Target, F-box only protein 41-like from Clupeocephala (the sequence may be one domain of it): MGHEVVWALGAGCRNMTSLQVAPLHPCQQPARFSNRCLQTIGRCWPHLRVLSVGGAGCNIQGLSLLVRRCVGLQVLELERVAELGQKGAAELCREGLQNLETLLLTSTPVTPEALLHFNNVCRNLRSIIVQIGITDHFEETDSPEAKRQYNEMVNKLQALKKRPGLSEVLQIKADVSV
Starting binder, a 69-residue minibinder: GEPEVTEELVLDKWAKDERGRLEPVFGFPLRITGPESELERVREILRGIRARYERLFREYVRAREAAWQ

Structure prediction before any mutation:
């Protein structure tokens, strides 16, 4: 989905409350949904409560422009966004997310420090869900090394649930390797 | 208020596989929720966009077939 589609939808519907845009596999449409689309979403639909966006063309700068405008956002899913660290989490929370209740991170690398920051700053946050599968990080999923690296990553994420402040909020959903 | 409805759109497109055969590849899945009256306008817009993509895809296929001789 390109910027022209986002713009056309904005012309047709001003009172959109939910928008879910699933990123395609990177080789199919790797850069068509980008920060420019995020900016336009924020301009067109400031009343969004639920948003699912992502892809390789989306980063913290674009997301900041969006969350600044979508002040009532309650559910945010980020799918296949590059690493989300403490600095990025702090920037997003500074710019918006004041009403956020649920954060979904699907195939999106995230640090413990970022998760702790969201939980400490977003006062309405009740749920952080991290969904990860072996295909998120590896082109070839059947290799023993890929399976070992995936399992190590899952173990690190599961350990985060034991940290004070995250145990009540954090849920890890990890696929068993195929 | 006015009832809200959810609309889902899958934009079809075609890609060539490793053997040169055309395979359907669904585009961006899109789900939107809003007032029913506004989604009627959105449905018209999406219908036009889909028709345009289908036309462009058919033209692409014809151009590819002509180049292959």
């Amino acid at each position: 989905m390109g910027h022209e589609v986002v713009w056309a939808l904005g012309a047709g519907c001003r009172n959109m409350t939910s928008l879910q845009v699933a990123p395609l596999h990177p080789c199919q449409q790797p850069a068509r949904f980008s920060n420019r689309c995020l900016q336009t979403i924020g301009r067109c639909w400031p009343h969004l409560r639920v948003l699912s966006v992502g892809g390789a063309g989306c980063n913290i700068q674009g997301l900041s422009l969006l969350v600044r405008r979508c002040v009532g956002l309650q559910v945010l899913e980020l799918e296949r966004v590059a690493e989300l660290g403490q600095k990025g989490a702090a920037e997003l929370c500074r710019e918006g997310l004041q009403n956020l209740e649920t954060l979904l991170l699907t195939s999106t690398p995230v640090t413990p420090e970022a998760l702790l920051h969201f939980n400490n700053v977003c006062r309405n946050l009740r749920s952080i869900i991290v969904q990860i599968g072996i295909t998120d990080h590896f082109e070839e999923t059947d290799s023993p090394e890929a399976k070992r690296q995936y399992n190590e990553m899952v173990n690190k994420l599961q350990a985060l649930k034991k940290r004070p402040g995250l145990s009540e909020v954090l849920q890890i959903k990890a696929d068993v390797s195929v | 208020g006015e009832p809200e409805v959810t609309e889902e759109l899958v934009l079809d497109k075609w890609a060539k596989d490793e053997r040169g055969r055309l395979e359907p590849v669904f585009g961006f899945p899109l789900r939107i929720t809003g007032p029913e009256s506004e989604l009627e306008r959105v449905r018209e817009i999406l219908r036009g966009i889909r028709a345009r993509y289908e036309r462009l895809f058919r033209e692409y296929v014809r151009a590819r077939e002509a180049a292959w001789q």

The binder's site on the target has three parts. The first is a helix from Glu4 to Gly12, whose Val5, Ala8 and Leu9 offer a greasy surface. The second is the loop from Cys13 to Met16, which is more polar. The third is a strand from Thr17 to Pro23, running on into a loop with Leu24, His25, Gln28 and Gln29. In the starting model, the binder's second strand pairs with the target's strand, and its first helix lies against the target's helix. All the structures and binding effects described here come from computation; none has been measured. In each step, one or two swaps are made in the template, meaning the best design so far, and the result is compared with it.

Problem: Two swaps are made together in the binder: valine 25 to threonine, in the second strand, and glutamate 38 to arginine, in the loop before the first helix. Does the pair help?

Solution: No, the double swap ranks lower, and the template stays as it is. Val25 has no steady contact to lose. Glu38 has many: it packs against the target's Cys13 and Asn15, and hydrogen-bonds to Asn15 and to the backbone of Arg14 and Asn15. Neither new side chain is placed with confidence. A likely reason is charge, since arginine puts a positive group near the target's Arg14, but the swaps are not separated.

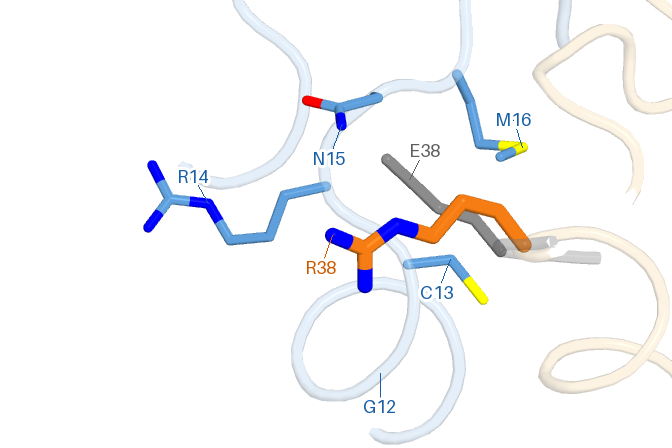
Close-up of glutamate 38 to arginine, with the old side chain in gray, the new one in orange, and the target's Gly12, Cys13, Arg14, Asn15 and Met16 in blue. In every panel, a dashed line is a polar contact in that particular model; only those that persist from model to model count as bonds in the text.

Problem: Proline 29, in the middle of the binder's second strand, becomes arginine, and glutamate 44, on the first helix, also becomes arginine. What happens to the ranking?

Solution: It hardly moves, so the template is kept. Pro29 packs on the target's Ala22 and pairs with it backbone to backbone; Arg29 keeps the pairing but not the packing. Position 44 has no steady contact before or after. Elsewhere, the binder's Glu4 loses its hold on Thr17 while Glu2 gains a hydrogen bond there, and Gly27 gains a backbone pairing with Leu24. These gains and losses may roughly cancel.

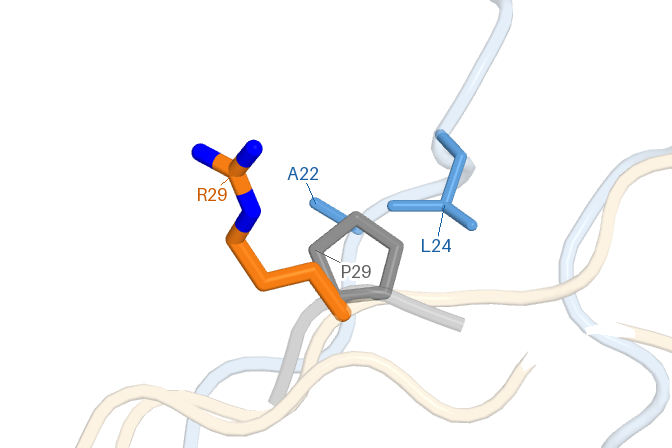
Close-up of proline 29 to arginine, with the target's Ala22 and Leu24.

Problem: Now proline 29 changes to leucine, with nothing else altered. Is a greasy, flexible side chain an improvement here?

Solution: Yes, this design is predicted to bind more tightly, and leucine 29 enters the template. Leu29 keeps the backbone pairing with Ala22 but gives up proline's packing on it. Gains appear elsewhere: the binder's Glu4 forms a salt bridge with the target's Arg49, Leu11 packs on Val5, and Gly27 pairs with Leu24. That last pairing also appears with arginine 29 in the previous step, which brought no gain, so the contacts do not settle the cause.

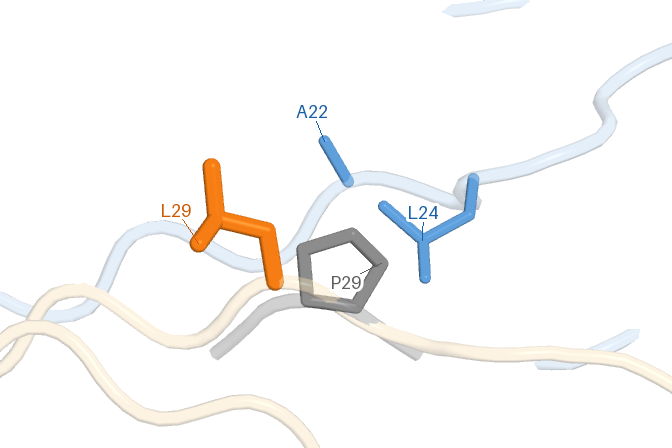
Close-up of proline 29 to leucine, with the target's Ala22 and Leu24.

Problem: Leucine 29 becomes arginine, and valine 42, on the face of the first helix turned toward the target, becomes leucine. How does the pair compare with the template?

Solution: It ranks far higher, and both swaps are carried forward. Arg29 keeps the pairing with Ala22 and now also packs on Leu24. At position 42, valine's contact with the target's Leu9 gives way to leucine's contact with Cys13. The binder's Asp12 also gains a hydrogen bond to His25, and Glu38 reaches Met16. Longer side chains at both positions may simply cover more surface, but the two effects cannot be told apart.

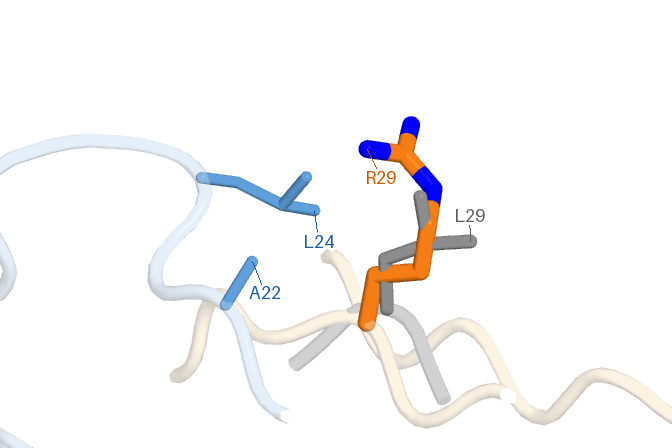
Close-up of leucine 29 to arginine, with the target's Ala22 and Leu24.

Problem: Arginine 31, further along the same binder strand, is cut down to serine. Can the strand spare it?

Solution: Apparently not: the swap is predicted to bind far more weakly, and arginine stays. The puzzle is that the listed contact survives, because both residues pair backbone to backbone with the target's Gln20. The only recorded loss is Glu38's packing on Met16. Serine is much smaller and carries no charge, which may matter, but the contacts alone do not explain so large a drop.

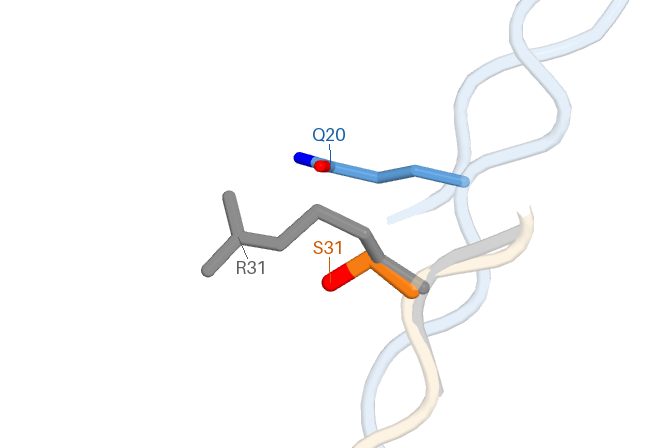
Close-up of arginine 31 to serine, with the target's Gln20.

Problem: Phenylalanine 28, in the binder's second strand, is replaced by valine. Is a smaller greasy residue enough?

Solution: It is not. The design ranks far lower, and the template is unchanged. Phe28 packs on the target's Met1, whereas Val28 makes only slight contact with Ala22, Pro23 and Leu24. Valine is still greasy, so the likeliest shortfall is size.

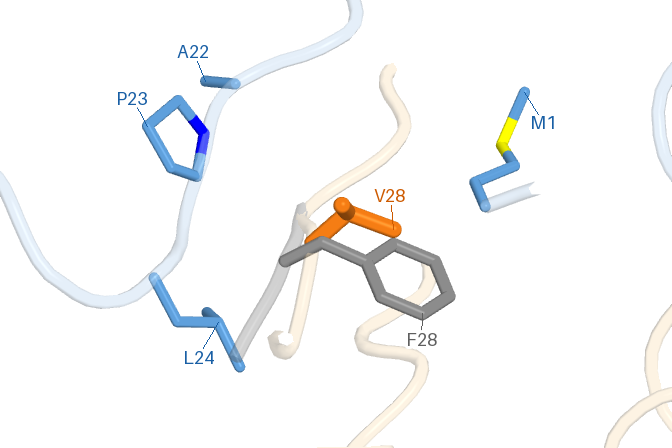
Close-up of phenylalanine 28 to valine, with the target's Met1, Ala22, Pro23 and Leu24.

Problem: The same phenylalanine 28 now becomes arginine, while tyrosine 53, toward the end of the binder's first helix, becomes isoleucine. Do these swaps fare any better?

Solution: Against the template, this pair is also predicted to bind far more weakly, and it is dropped. Phe28's packing on Met1 is at stake, along with Tyr53's packing on Val5 and its hydrogen bond to the backbone of Gly2. Neither replacement is positioned reliably. Charge at 28 and the loss of a hydroxyl at 53 are both plausible faults, and this step cannot divide the blame.

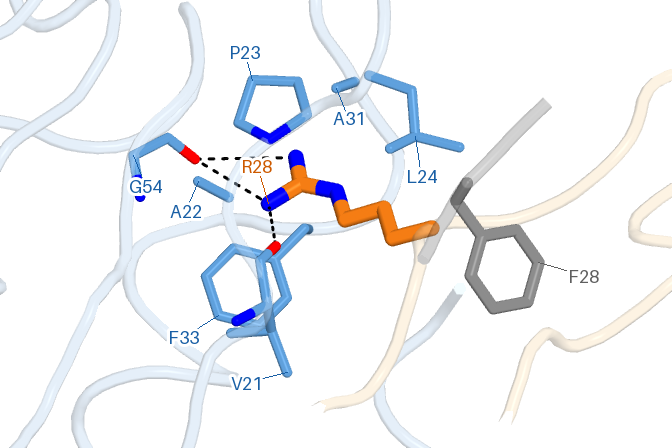
Close-up of phenylalanine 28 to arginine, with the target's Val21, Ala22, Pro23, Leu24, Ala31, Phe33 and Gly54.

Problem: Two residues near the target's His25 loop change: tryptophan 14, in the binder's first strand, to tyrosine, and valine 25 to isoleucine. What is the effect?

Solution: The pair ranks higher and joins the template. Trp14 packs on His25; Tyr14 does too, and adds a hydrogen bond to it. Val25 only grazes Gln28, while Ile25 hydrogen-bonds to Gln29 through its backbone. Glu38 also gains a bond to the backbone of Arg14. Tyrosine's hydroxyl offers a plain reason for the new bond to His25, though credit for the ranking is still shared.

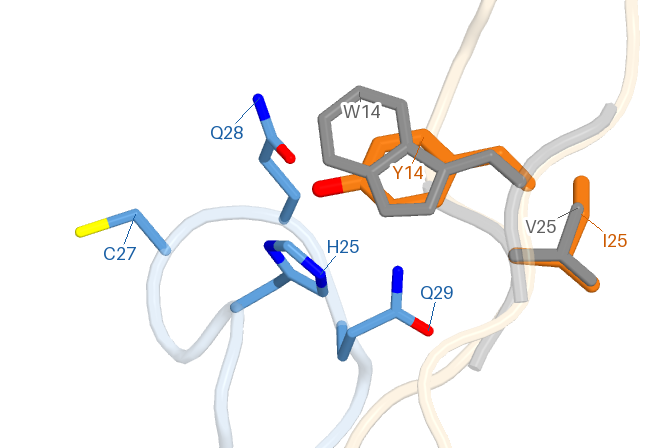
Close-up of tryptophan 14 to tyrosine and valine 25 to isoleucine, with the target's His25, Cys27, Gln28 and Gln29.

Problem: Glutamate 38, in the binder's loop, becomes isoleucine, this time as a single swap. Can a greasy side chain serve here?

Solution: Less well, it seems: the design ranks lower, and glutamate remains. Glu38 packs on Cys13, Asn15 and Met16 and hydrogen-bonds to Asn15 and the backbone of Arg14. Ile38 merely brushes Asn15 and Met16. Isoleucine's side chain cannot hydrogen-bond, which probably costs it in this polar loop. The hydrogen bonds made by Tyr14 and Ile25 disappear as well.

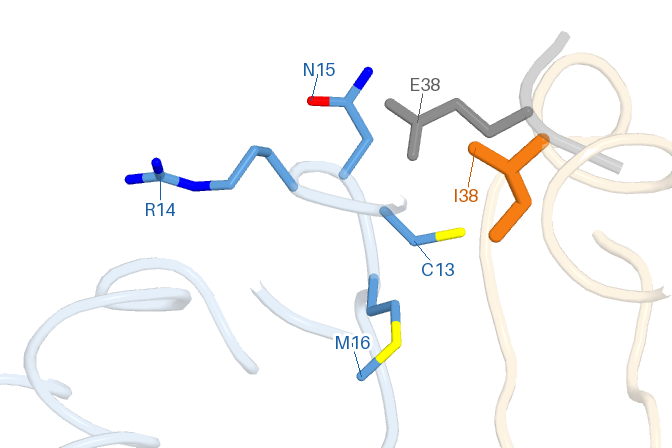
Close-up of glutamate 38 to isoleucine, with the target's Cys13, Arg14, Asn15 and Met16.

Problem: Valine 10, in the binder's first strand, becomes methionine. Does the longer side chain pay off?

Solution: There is no real change in rank, so valine is kept. Val10 makes only slight contact with the target's Leu24, and Met10 packs on it properly. Methionine's extra length probably explains the contact, but one more greasy touch at this edge does not shift the prediction.

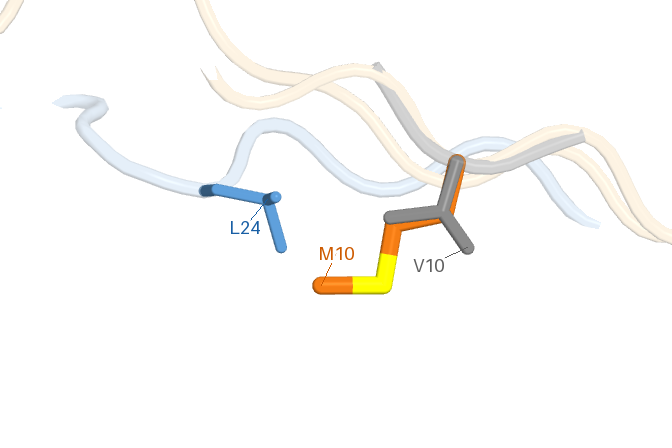
Close-up of valine 10 to methionine, with the target's Leu24.

Problem: Leucine 30, in the binder's second strand, becomes phenylalanine. Is a larger greasy side chain better at this position?

Solution: Far from it: the swap is predicted to bind far more weakly, and leucine stays. Yet the contacts grow. Leu30 packs on the target's Leu9, and Phe30 packs on Met1, Leu9, Leu19 and Val21. Against that, Glu38 loses its bond to the backbone of Arg14, and Tyr53 its bond to Glu4. The ring may be too bulky for its surroundings, but that is a guess; the contacts by themselves do not account for the fall.

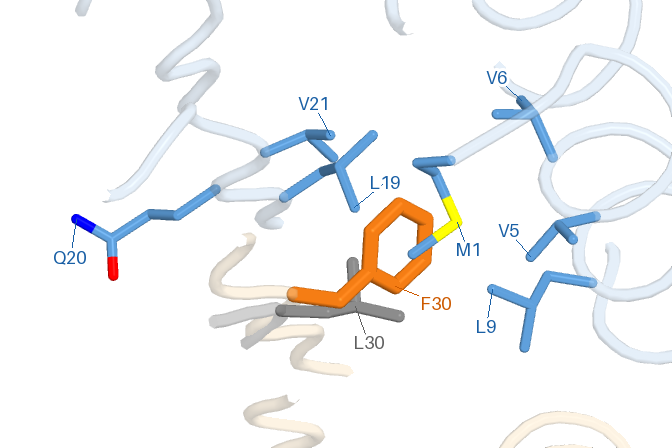
Close-up of leucine 30 to phenylalanine, with the target's Met1, Val5, Val6, Leu9, Leu19, Gln20 and Val21.

Problem: Isoleucine 25, one of the two residues brought in near the His25 loop, is trimmed to alanine. How much does its side chain matter?

Solution: Very little, by this prediction. The design ranks level with the template, which keeps isoleucine. Ile25's backbone hydrogen bond to Gln29 is gone, and Ala25 has no steady contact at all. That bond never involved the side chain, and its loss seems cheap. This hints that tyrosine 14 did more of the work in the earlier paired swap, without proving it.

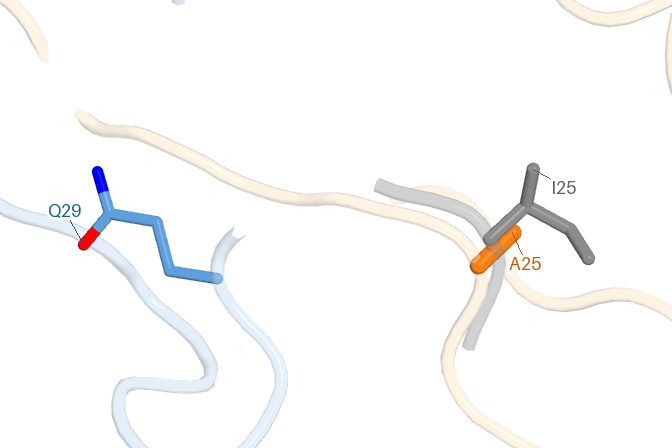
Close-up of isoleucine 25 to alanine, with the target's Gln29.

Problem: Glutamate 38 is tested again, now as tyrosine. Does the loop accept an uncharged aromatic residue?

Solution: It does, with no clear change in rank, and the template keeps glutamate. Tyr38 loses the hydrogen bonds to Asn15 and the backbone of Arg14, but still packs on Cys13, Asn15 and Met16. Its broad ring, which also carries a polar hydroxyl, may make up for the missing bonds. The bonds from Tyr14 to His25 and from Ile25 to Gln29 vanish here, just as they do with isoleucine 38, so those losses alone are unlikely to explain isoleucine's poorer showing.

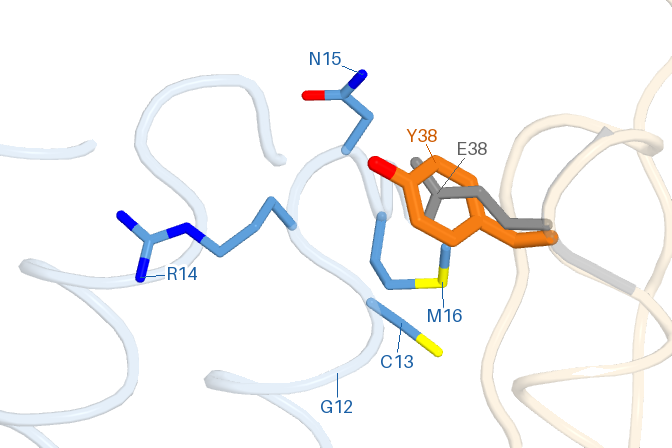
Close-up of glutamate 38 to tyrosine, with the target's Gly12, Cys13, Arg14, Asn15 and Met16.

Problem: Two subtle swaps come together in the binder: tyrosine 14 to phenylalanine, which removes one hydroxyl, and leucine 42 to isoleucine, which only rearranges the side chain. Do such small changes register?

Solution: They do, and strongly: the pair ranks far lower and is set aside. Tyr14 packs on His25 and hydrogen-bonds to it; Phe14 just skims it. Position 42 packs on Cys13 either way. Glu38 also loses its bond to the backbone of Arg14 and its packing on Met16. Phenylalanine has no hydroxyl to bond with His25, a likely part of the cause, though isoleucine 42 may share it.

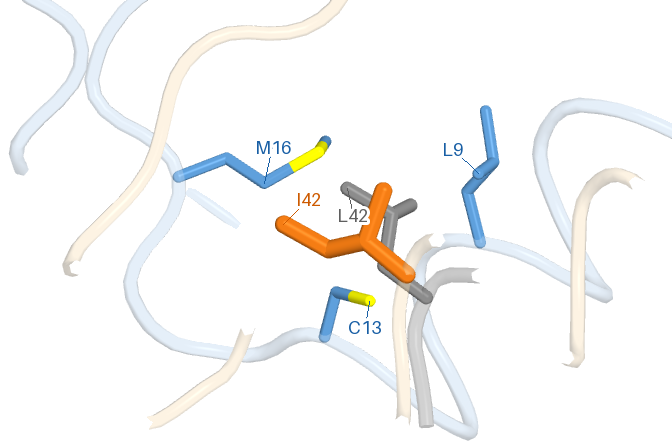
Close-up of leucine 42 to isoleucine, with the target's Leu9, Cys13 and Met16.

Problem: Glycine 27, in the binder's second strand, becomes glutamate, and tyrosine 53, on its first helix, becomes phenylalanine. What follows?

Solution: The double swap is predicted to bind far more weakly, and the template stands. Gly27 pairs backbone to backbone with the target's Leu24; Glu27 loses this and only lightly meets Gln28 and Gln29. Tyr53 packs on Val5 and hydrogen-bonds to Glu4 and the backbone of Gly2, while Phe53 keeps only greasy contacts, with Met1 and Val5. Hydrogen bonds from Asp12 and Tyr14 to His25 go too. A bulky, charged residue in place of glycine may disturb the strand, but the shares of the two swaps are unknown.

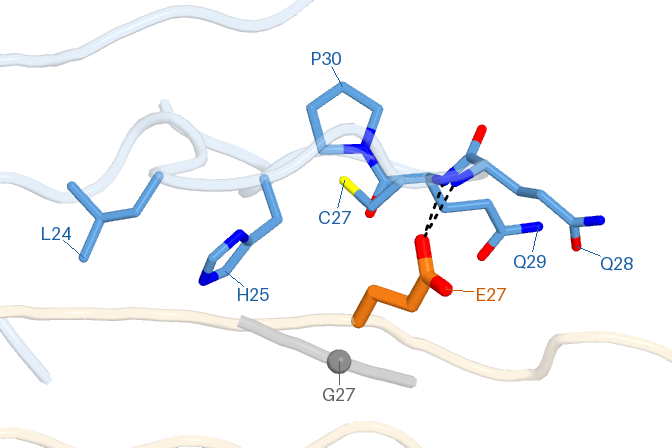
Close-up of glycine 27 to glutamate, with the target's Leu24, His25, Cys27, Gln28, Gln29 and Pro30.

The template now standing is the best design overall. It differs from the start by tyrosine 14, isoleucine 25, arginine 29 and leucine 42, and is predicted to bind far more tightly.
Final binder: GEPEVTEELVLDKYAKDERGRLEPIFGFRLRITGPESELERLREILRGIRARYERLFREYVRAREAAWQ

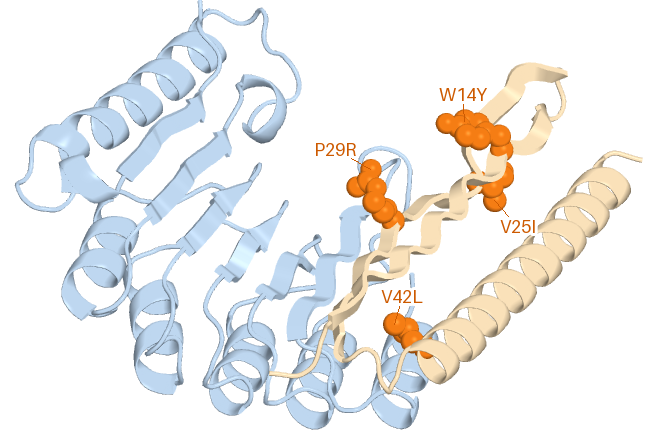
The whole final complex, with the target in pale blue, the binder in pale orange, and the side chains that differ from the start as orange spheres.

What, then, do the predictions favor in a binder for this target? First, a strand that pairs with the target's strand from Thr17 to Pro23, carrying phenylalanine at 28, where valine alone falls far short, and leucine at 30, where phenylalanine does too. Arginine at 31 is worth keeping, although its contacts do not show why. Position 29 is less clear: leucine beats proline, and arginine does well only in company with leucine 42. Glycine 27 looks best left alone, with the caution that its one swap came paired.

Next, the loop from Cys13 to Met16 favors a side chain at 38 that packs broadly and has a polar group. Glutamate and tyrosine rank level, isoleucine falls behind, and arginine does poorly in a paired test. Near His25, tyrosine at 14 looks favorable, since it can both pack and hydrogen-bond, while positions 10 and 25 tolerate change. On the helix, leucine at 42 and tyrosine at 53 are the safer choices, though every test of them involved a second swap. The main things to avoid are shrinking Phe28, enlarging Leu30, and assuming that more contacts must mean tighter predicted binding.